Designing a nanobody against a DksA/TraR zinc finger protein

The surface this nanobody covers is a stretch of helix and the loops that follow it, where nonpolar side chains lie among charged ones. It belongs to a DksA/TraR C4-type zinc finger domain-containing protein from Candidatus Nealsonbacteria, and the sequence may be just one domain. All structures here are modeled, and every effect on binding is a prediction rather than a measurement.

Target sequence: MISEKTLSSNRKHLEDNIARLERELDKHPSVKVNKDNDFNQNQLAIYNHEASKAMLADCKVALERMNMGIYERCAKCGKDISEDRLIAQPQASHCRPCQEEIGLHVR

Starting nanobody: QVQLQESGGGLVQAGGSLRLSCAASAAIDDIYIVGWYRQAPGKERAAAAAALGGGAGNAADSVKGRFTISRDNAKNTVYLQMNSLKPEDTAVYYCAALRIGGFFPLYWGQGTQVTVSS

Residues are numbered sequentially along each chain, not by an antibody scheme. At the start, the binder's CDR1 reaches target Arg65, Ile70, Ala75 and Lys76, CDR2 lies along the loops, and CDR3 rests mainly against the helix. Framework residues Tyr37 and Ala47 cover target Met68. Each variant carries mutations in the binder and is compared with the baseline, the best design so far.

After Asn58→Val in CDR2, the predicted affinity for the target is about the same. Asparagine hydrogen-bonds to the backbone of target Met68 and Gly69 and leans on Ile70, while valine keeps only the Ile70 contact. A better nonpolar match may offset the lost bonds. The baseline stays.

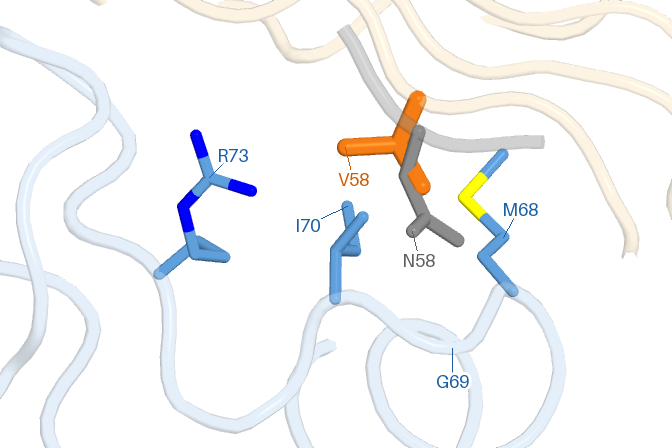
Asn58→Val beside target Met68, Gly69, Ile70 and Arg73, with the old side chain gray, the new one orange and the target's residues blue. Here and below, any dashes link polar atoms that lie close in one sampled model; the text goes by what most predictions agree on, which may be fewer bonds.

Our model estimates that Val34→Leu in CDR1 boosts binding. Neither side chain makes steady contact with the target, so the effect is probably indirect, perhaps a repacking that shifts CDR3. In that loop, Leu98 gains target Met68, Phe103 gains Glu50 and Pro105 gains Ala57, although Leu106 loses Glu64. Leu34 joins the baseline.

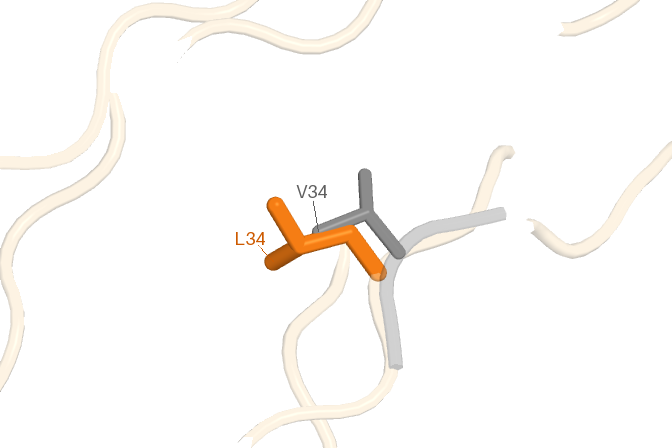
Val34→Leu, with no target residue near enough to be drawn.

The predicted binding call for Phe104→Leu in CDR3 is a loss. Phenylalanine only grazes target Ala57, and leucine has no steady contact. Binder Ile33 picks up target Met68, but the three CDR3 contacts that came with Leu34 disappear. The aromatic ring may help hold the loop in shape, so the baseline keeps it.

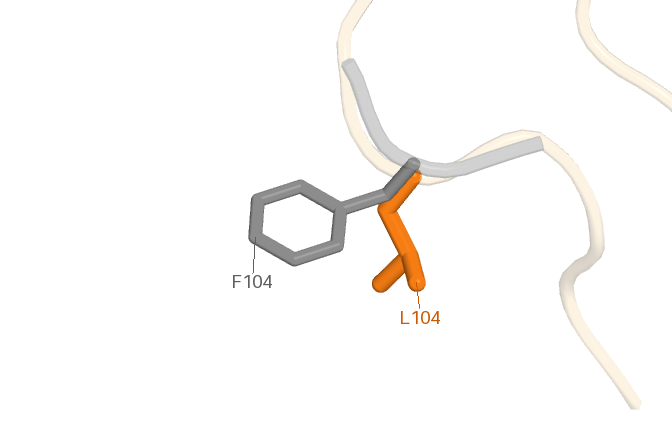
Phe104→Leu, with no target residue within drawing range.

After Gly54→Tyr in CDR2 and Phe103→Ser in CDR3, the predicted affinity is much lower. In the baseline, Gly54 brushes target Lys76 and Cys77, and Phe103 lies against target Glu50, Lys53 and Ala54. The variant has no reliable pose from which to read contacts. Crowding in CDR2 or the loss of a ring in CDR3 could be responsible, and neither mutation is kept.

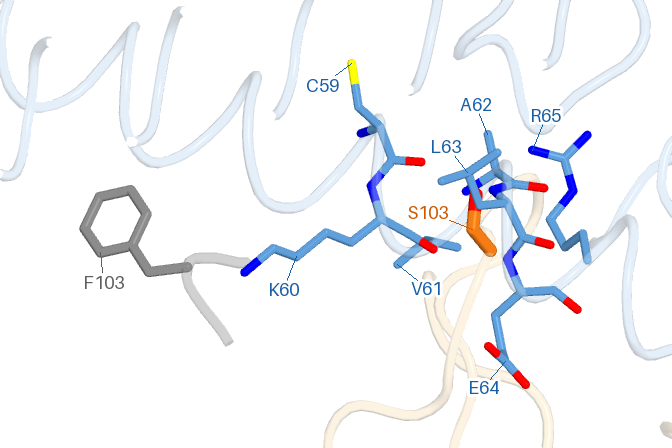
Phe103→Ser laid onto the earlier design's pose, with target residues Cys59 through Arg65.

Our model estimates that Leu52→Ala in CDR2 diminishes binding. Leucine fits against target Ile70, Arg73 and Gly78, whereas alanine only skims Ile70, Arg73, Cys74 and Ala75. Binder Gly53 and Asn58 gain hydrogen bonds to the target backbone, but Asn58 loses Ile70 and Tyr37 loses its packing against Glu64. In this baseline, the new bonds seem not to repay the lost packing, and Leu52 stays.

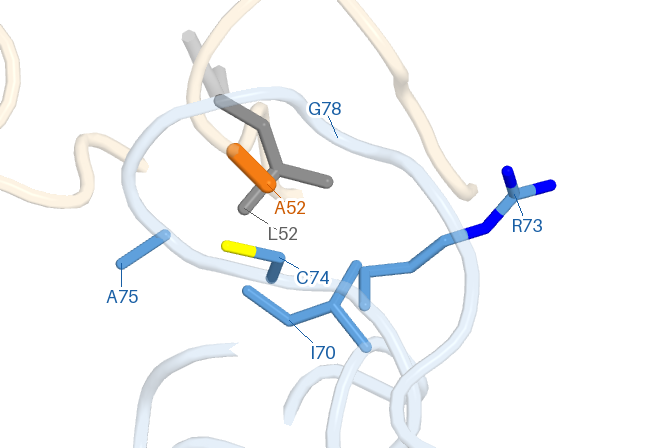
Leu52→Ala beside target Ile70, Arg73, Cys74, Ala75 and Gly78.

The computed binding call for Gly53→Ser in CDR2 with Gly101→Arg in CDR3 is a large loss. Gly53 had a backbone hydrogen bond to target Ala75, and Gly101 lightly touched target Asp58. The model cannot place the variant with confidence. Glycine allows backbone angles that other residues resist, so either mutation might distort its loop. Both are dropped.

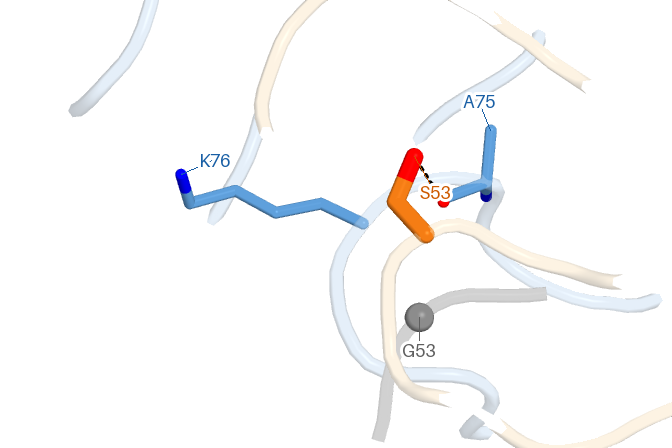
Gly53→Ser beside target Ala75 and Lys76.

After Leu52→Phe in CDR2 and Arg99→Gly in CDR3, the expected affinity is far lower, and no dependable pose emerges. A rigid ring may not fit where leucine met target Ile70, Arg73 and Gly78. Arg99 only grazed target Val61, but glycine there could loosen CDR3. The two effects cannot be separated, and the baseline stands.

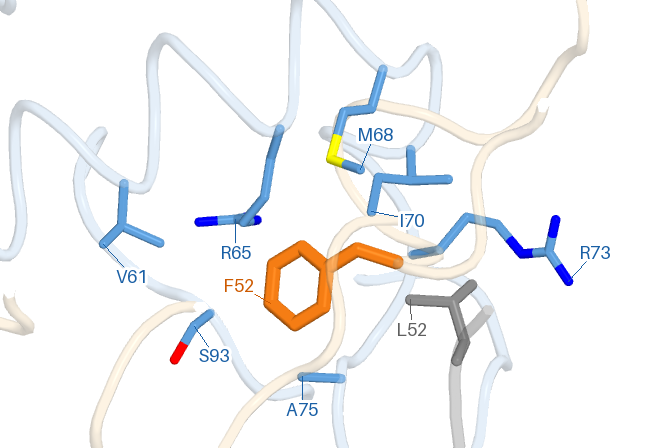
Leu52→Phe laid onto the earlier design's pose, with target residues including Met68, Ile70, Arg73 and Ala75.

Our model estimates that Gly57→Tyr in CDR2 with Arg99→Glu in CDR3 sharply diminishes binding. The original residues made only glancing contact, with target Arg73 and Val61 respectively, and the variant's placement is uncertain. Added bulk or reversed charge might matter, but the contacts do not explain the result. Neither mutation carries forward.

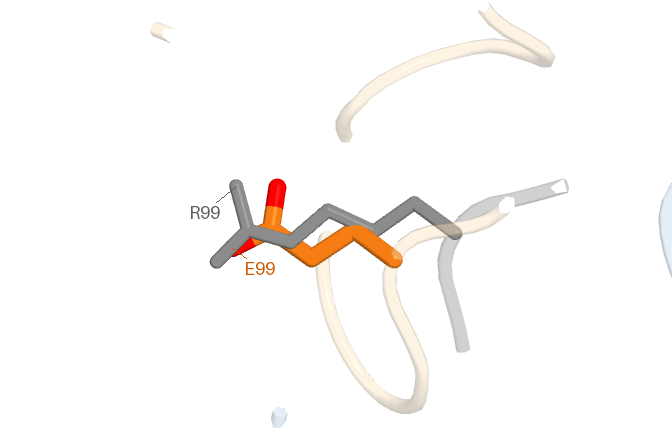
Arg99→Glu, with no target residue close enough to show.

The predicted binding call for Gly35→Met in CDR1 with Leu52→Tyr in CDR2 is a large loss, again without a trustworthy pose. Gly35 sat just within reach of target Met68, and Leu52 lay against Ile70, Arg73 and Gly78. Both replacements add volume where there may be little room. The baseline stays, and both aromatics tried at position 52 have fared badly, though neither was tried alone.

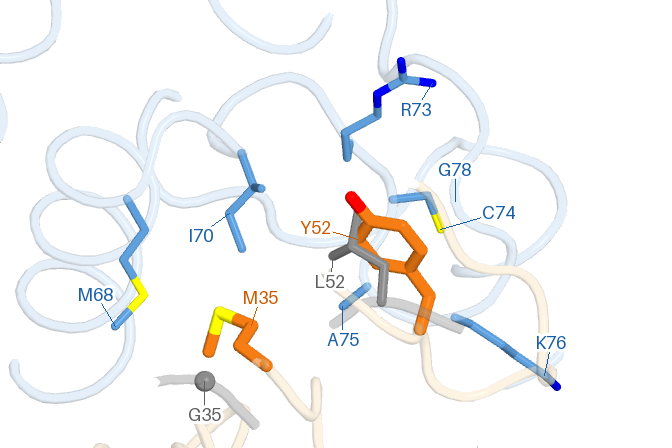
Leu52→Tyr and Gly35→Met, with target residues including Met68, Ile70, Arg73 and Ala75.

After Asn58→Val in CDR2 and Pro105→Ala in CDR3, the predicted affinity is higher. Valine again gives up hydrogen bonding to target Met68 and keeps Ile70, while alanine loses proline's contacts with Ala57 and Lys60. Binder Ile33 gains target Met68, and Leu52 and Ile100 gain Ala75. In exchange, Ala50 and Leu98 lose Met68, and Tyr37 loses packing against Glu64. Val58 alone was neutral, which suggests that removing proline lets CDR3 settle differently, but that test preceded Leu34, so the credit is uncertain. Both mutations join the baseline.

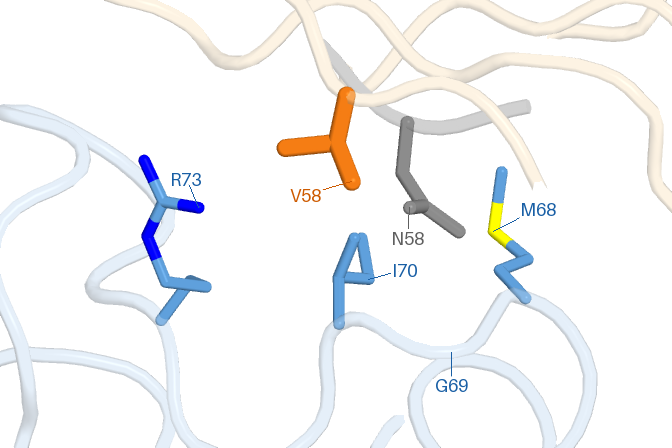
Asn58→Val beside target Met68, Gly69, Ile70 and Arg73.

Our model estimates that Phe103→Asp with Phe104→Tyr in CDR3 leaves binding essentially unchanged. By now Phe103 only brushes target Ala57, and aspartate does the same. Phe104 now lies against target Ala57, Lys60 and Val61, and tyrosine keeps all three, suggesting that either ring can serve. Binder Ala50 regains target Met68, while Asp30 loses its salt bridge to Lys76 and Leu52 loses Ala75 and Gly78. The baseline is retained.

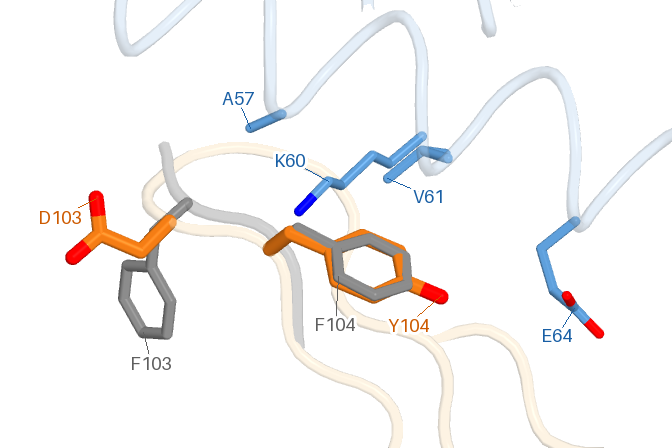
Phe104→Tyr and Phe103→Asp beside target Ala57, Lys60, Val61 and Glu64.

The modeled binding call for Gly53→Lys in CDR2 with Arg99→Asn in CDR3 is a large loss. Lysine preserves the backbone hydrogen bond to target Ala75, and asparagine loses only a faint contact with Val61. Binder Ala50 gains target Met68, but CDR1 suffers: Asp30 loses its salt bridge, and Ile33 loses Arg65 and Met68. A positive charge near target Lys76 may be unwelcome, though every variant replacing Arg99 has also done badly. Both mutations are discarded.

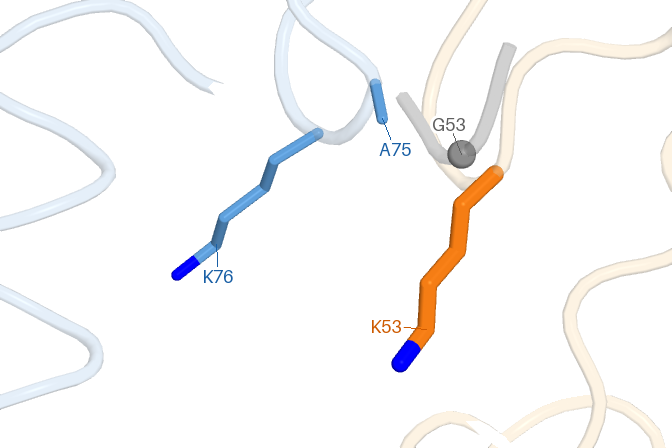
Gly53→Lys beside target Ala75 and Lys76.

After Ala50→Trp and Val58→Glu, both in CDR2, the predicted affinity is much lower. Tryptophan touches target Ile70 as alanine did, and glutamate trades Ile70 for a salt bridge to Arg73. These contacts do not account for so large a drop. The big ring may be crowded, or the charge poorly suited to a spot beside Ile70. The baseline holds.

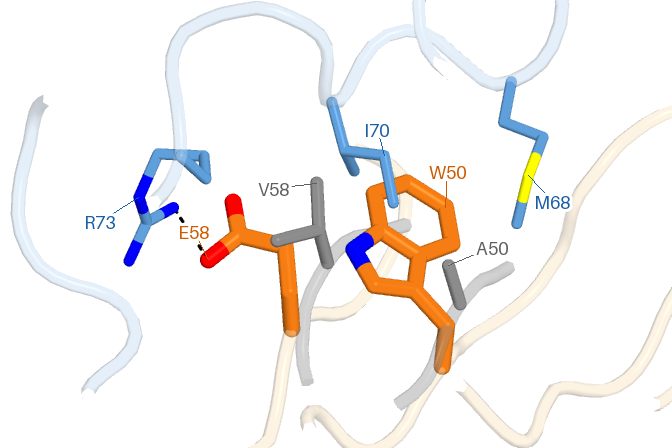
Ala50→Trp and Val58→Glu beside target Met68, Ile70 and Arg73.

Our model estimates that Asp30→Ser in CDR1 with Leu52→Ala in CDR2 boosts binding. Serine rests against target Lys76 without the salt bridge, and alanine keeps Ala75 but gives up Gly78. Binder Ala56 gains a backbone hydrogen bond to target Arg73, and Ala50 and Leu98 regain Met68. Smaller side chains may let CDR2 sit closer. Since Ala52 alone was a predicted loss in an earlier baseline, its value seems to depend on Ser30 or on the mutations adopted since. Both mutations are carried forward.

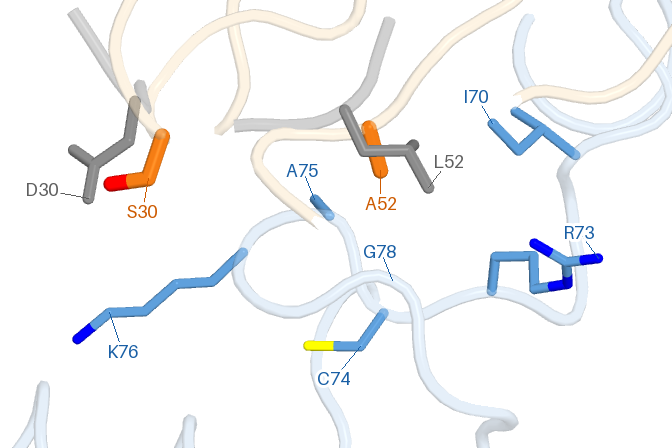
Leu52→Ala and Asp30→Ser beside target Ile70, Arg73, Cys74, Ala75, Lys76 and Gly78.

The predicted binding call for Gly55→Val in CDR2 with Leu98→His in CDR3 is a large loss, with no convincing pose. Gly55 had a backbone hydrogen bond to target Cys77, and Leu98 spanned Val61, Glu64 and Met68. Branched valine could strain the turn, and polar histidine could be a poor match for that largely nonpolar patch. Neither is kept.

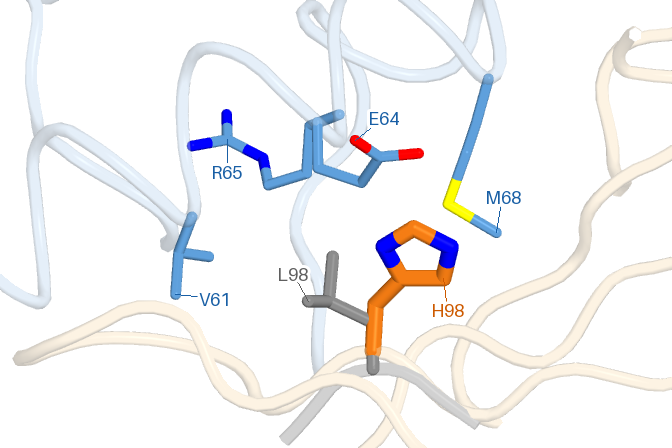
Leu98→His laid onto the earlier design's pose, with target Val61, Glu64, Arg65 and Met68.

After Ser30→Thr and Gly35→Leu, both in CDR1, the expected affinity is far lower. Threonine loses serine's contact with target Lys76, while leucine presses against Met68, which glycine only grazed. Binder Gly53 gains a backbone bond to target Gly78, but Ile33 and Leu98 lose Met68, and Ala52 loses Ala75. Leucine may be displacing its neighbors, which would also fit the result with methionine at position 35, though neither is isolated. The baseline stays.

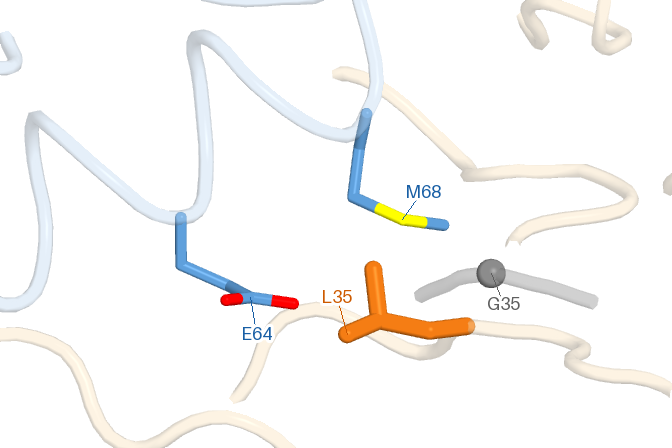
Gly35→Leu beside target Glu64 and Met68.

The best design overall carries Asp30→Ser, Val34→Leu, Leu52→Ala, Asn58→Val and Pro105→Ala. It is predicted to bind far better than the starting nanobody, and its modeled interface is confident.

Final nanobody: QVQLQESGGGLVQAGGSLRLSCAASAAIDSIYILGWYRQAPGKERAAAAAAAGGGAGVAADSVKGRFTISRDNAKNTVYLQMNSLKPEDTAVYYCAALRIGGFFALYWGQGTQVTVSS

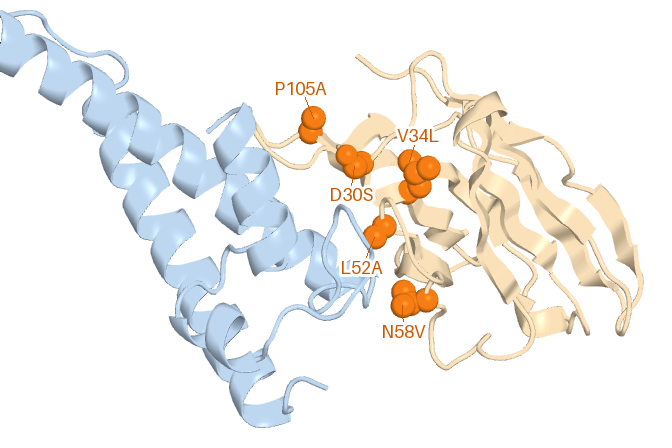
The whole final complex, with the target pale blue, the binder pale orange and the side chains that differ from the start as orange spheres.

The predictions favor a binder that surrounds target Met68 and Ile70 with modest, mostly nonpolar side chains, supplied by Ile33, Ala47, Ala50 and Val58, while Tyr37 also hydrogen-bonds to target Glu64. Along the helix, they favor aliphatic Leu98 over target Val61, Glu64 and Met68, and an aromatic ring at binder position 104 over Ala57, Lys60 and Val61. Leucine at binder position 34 helps without steady contact.

At the target's loops, the predictions favor a slim CDR2. Binder Gly53, Gly54, Gly55 and Ala56 use their backbones to hydrogen-bond to target Ala75, Lys76, Cys77 and Arg73 respectively, and Ala52 is favored in combination with Ser30. Salt bridges appear neither necessary nor sufficient. The changes to avoid, with the caution that all were tried in pairs, are bulk at binder positions 35, 50 and 52, replacement of the CDR2 glycines or Arg99, histidine at 98 and glutamate at 58.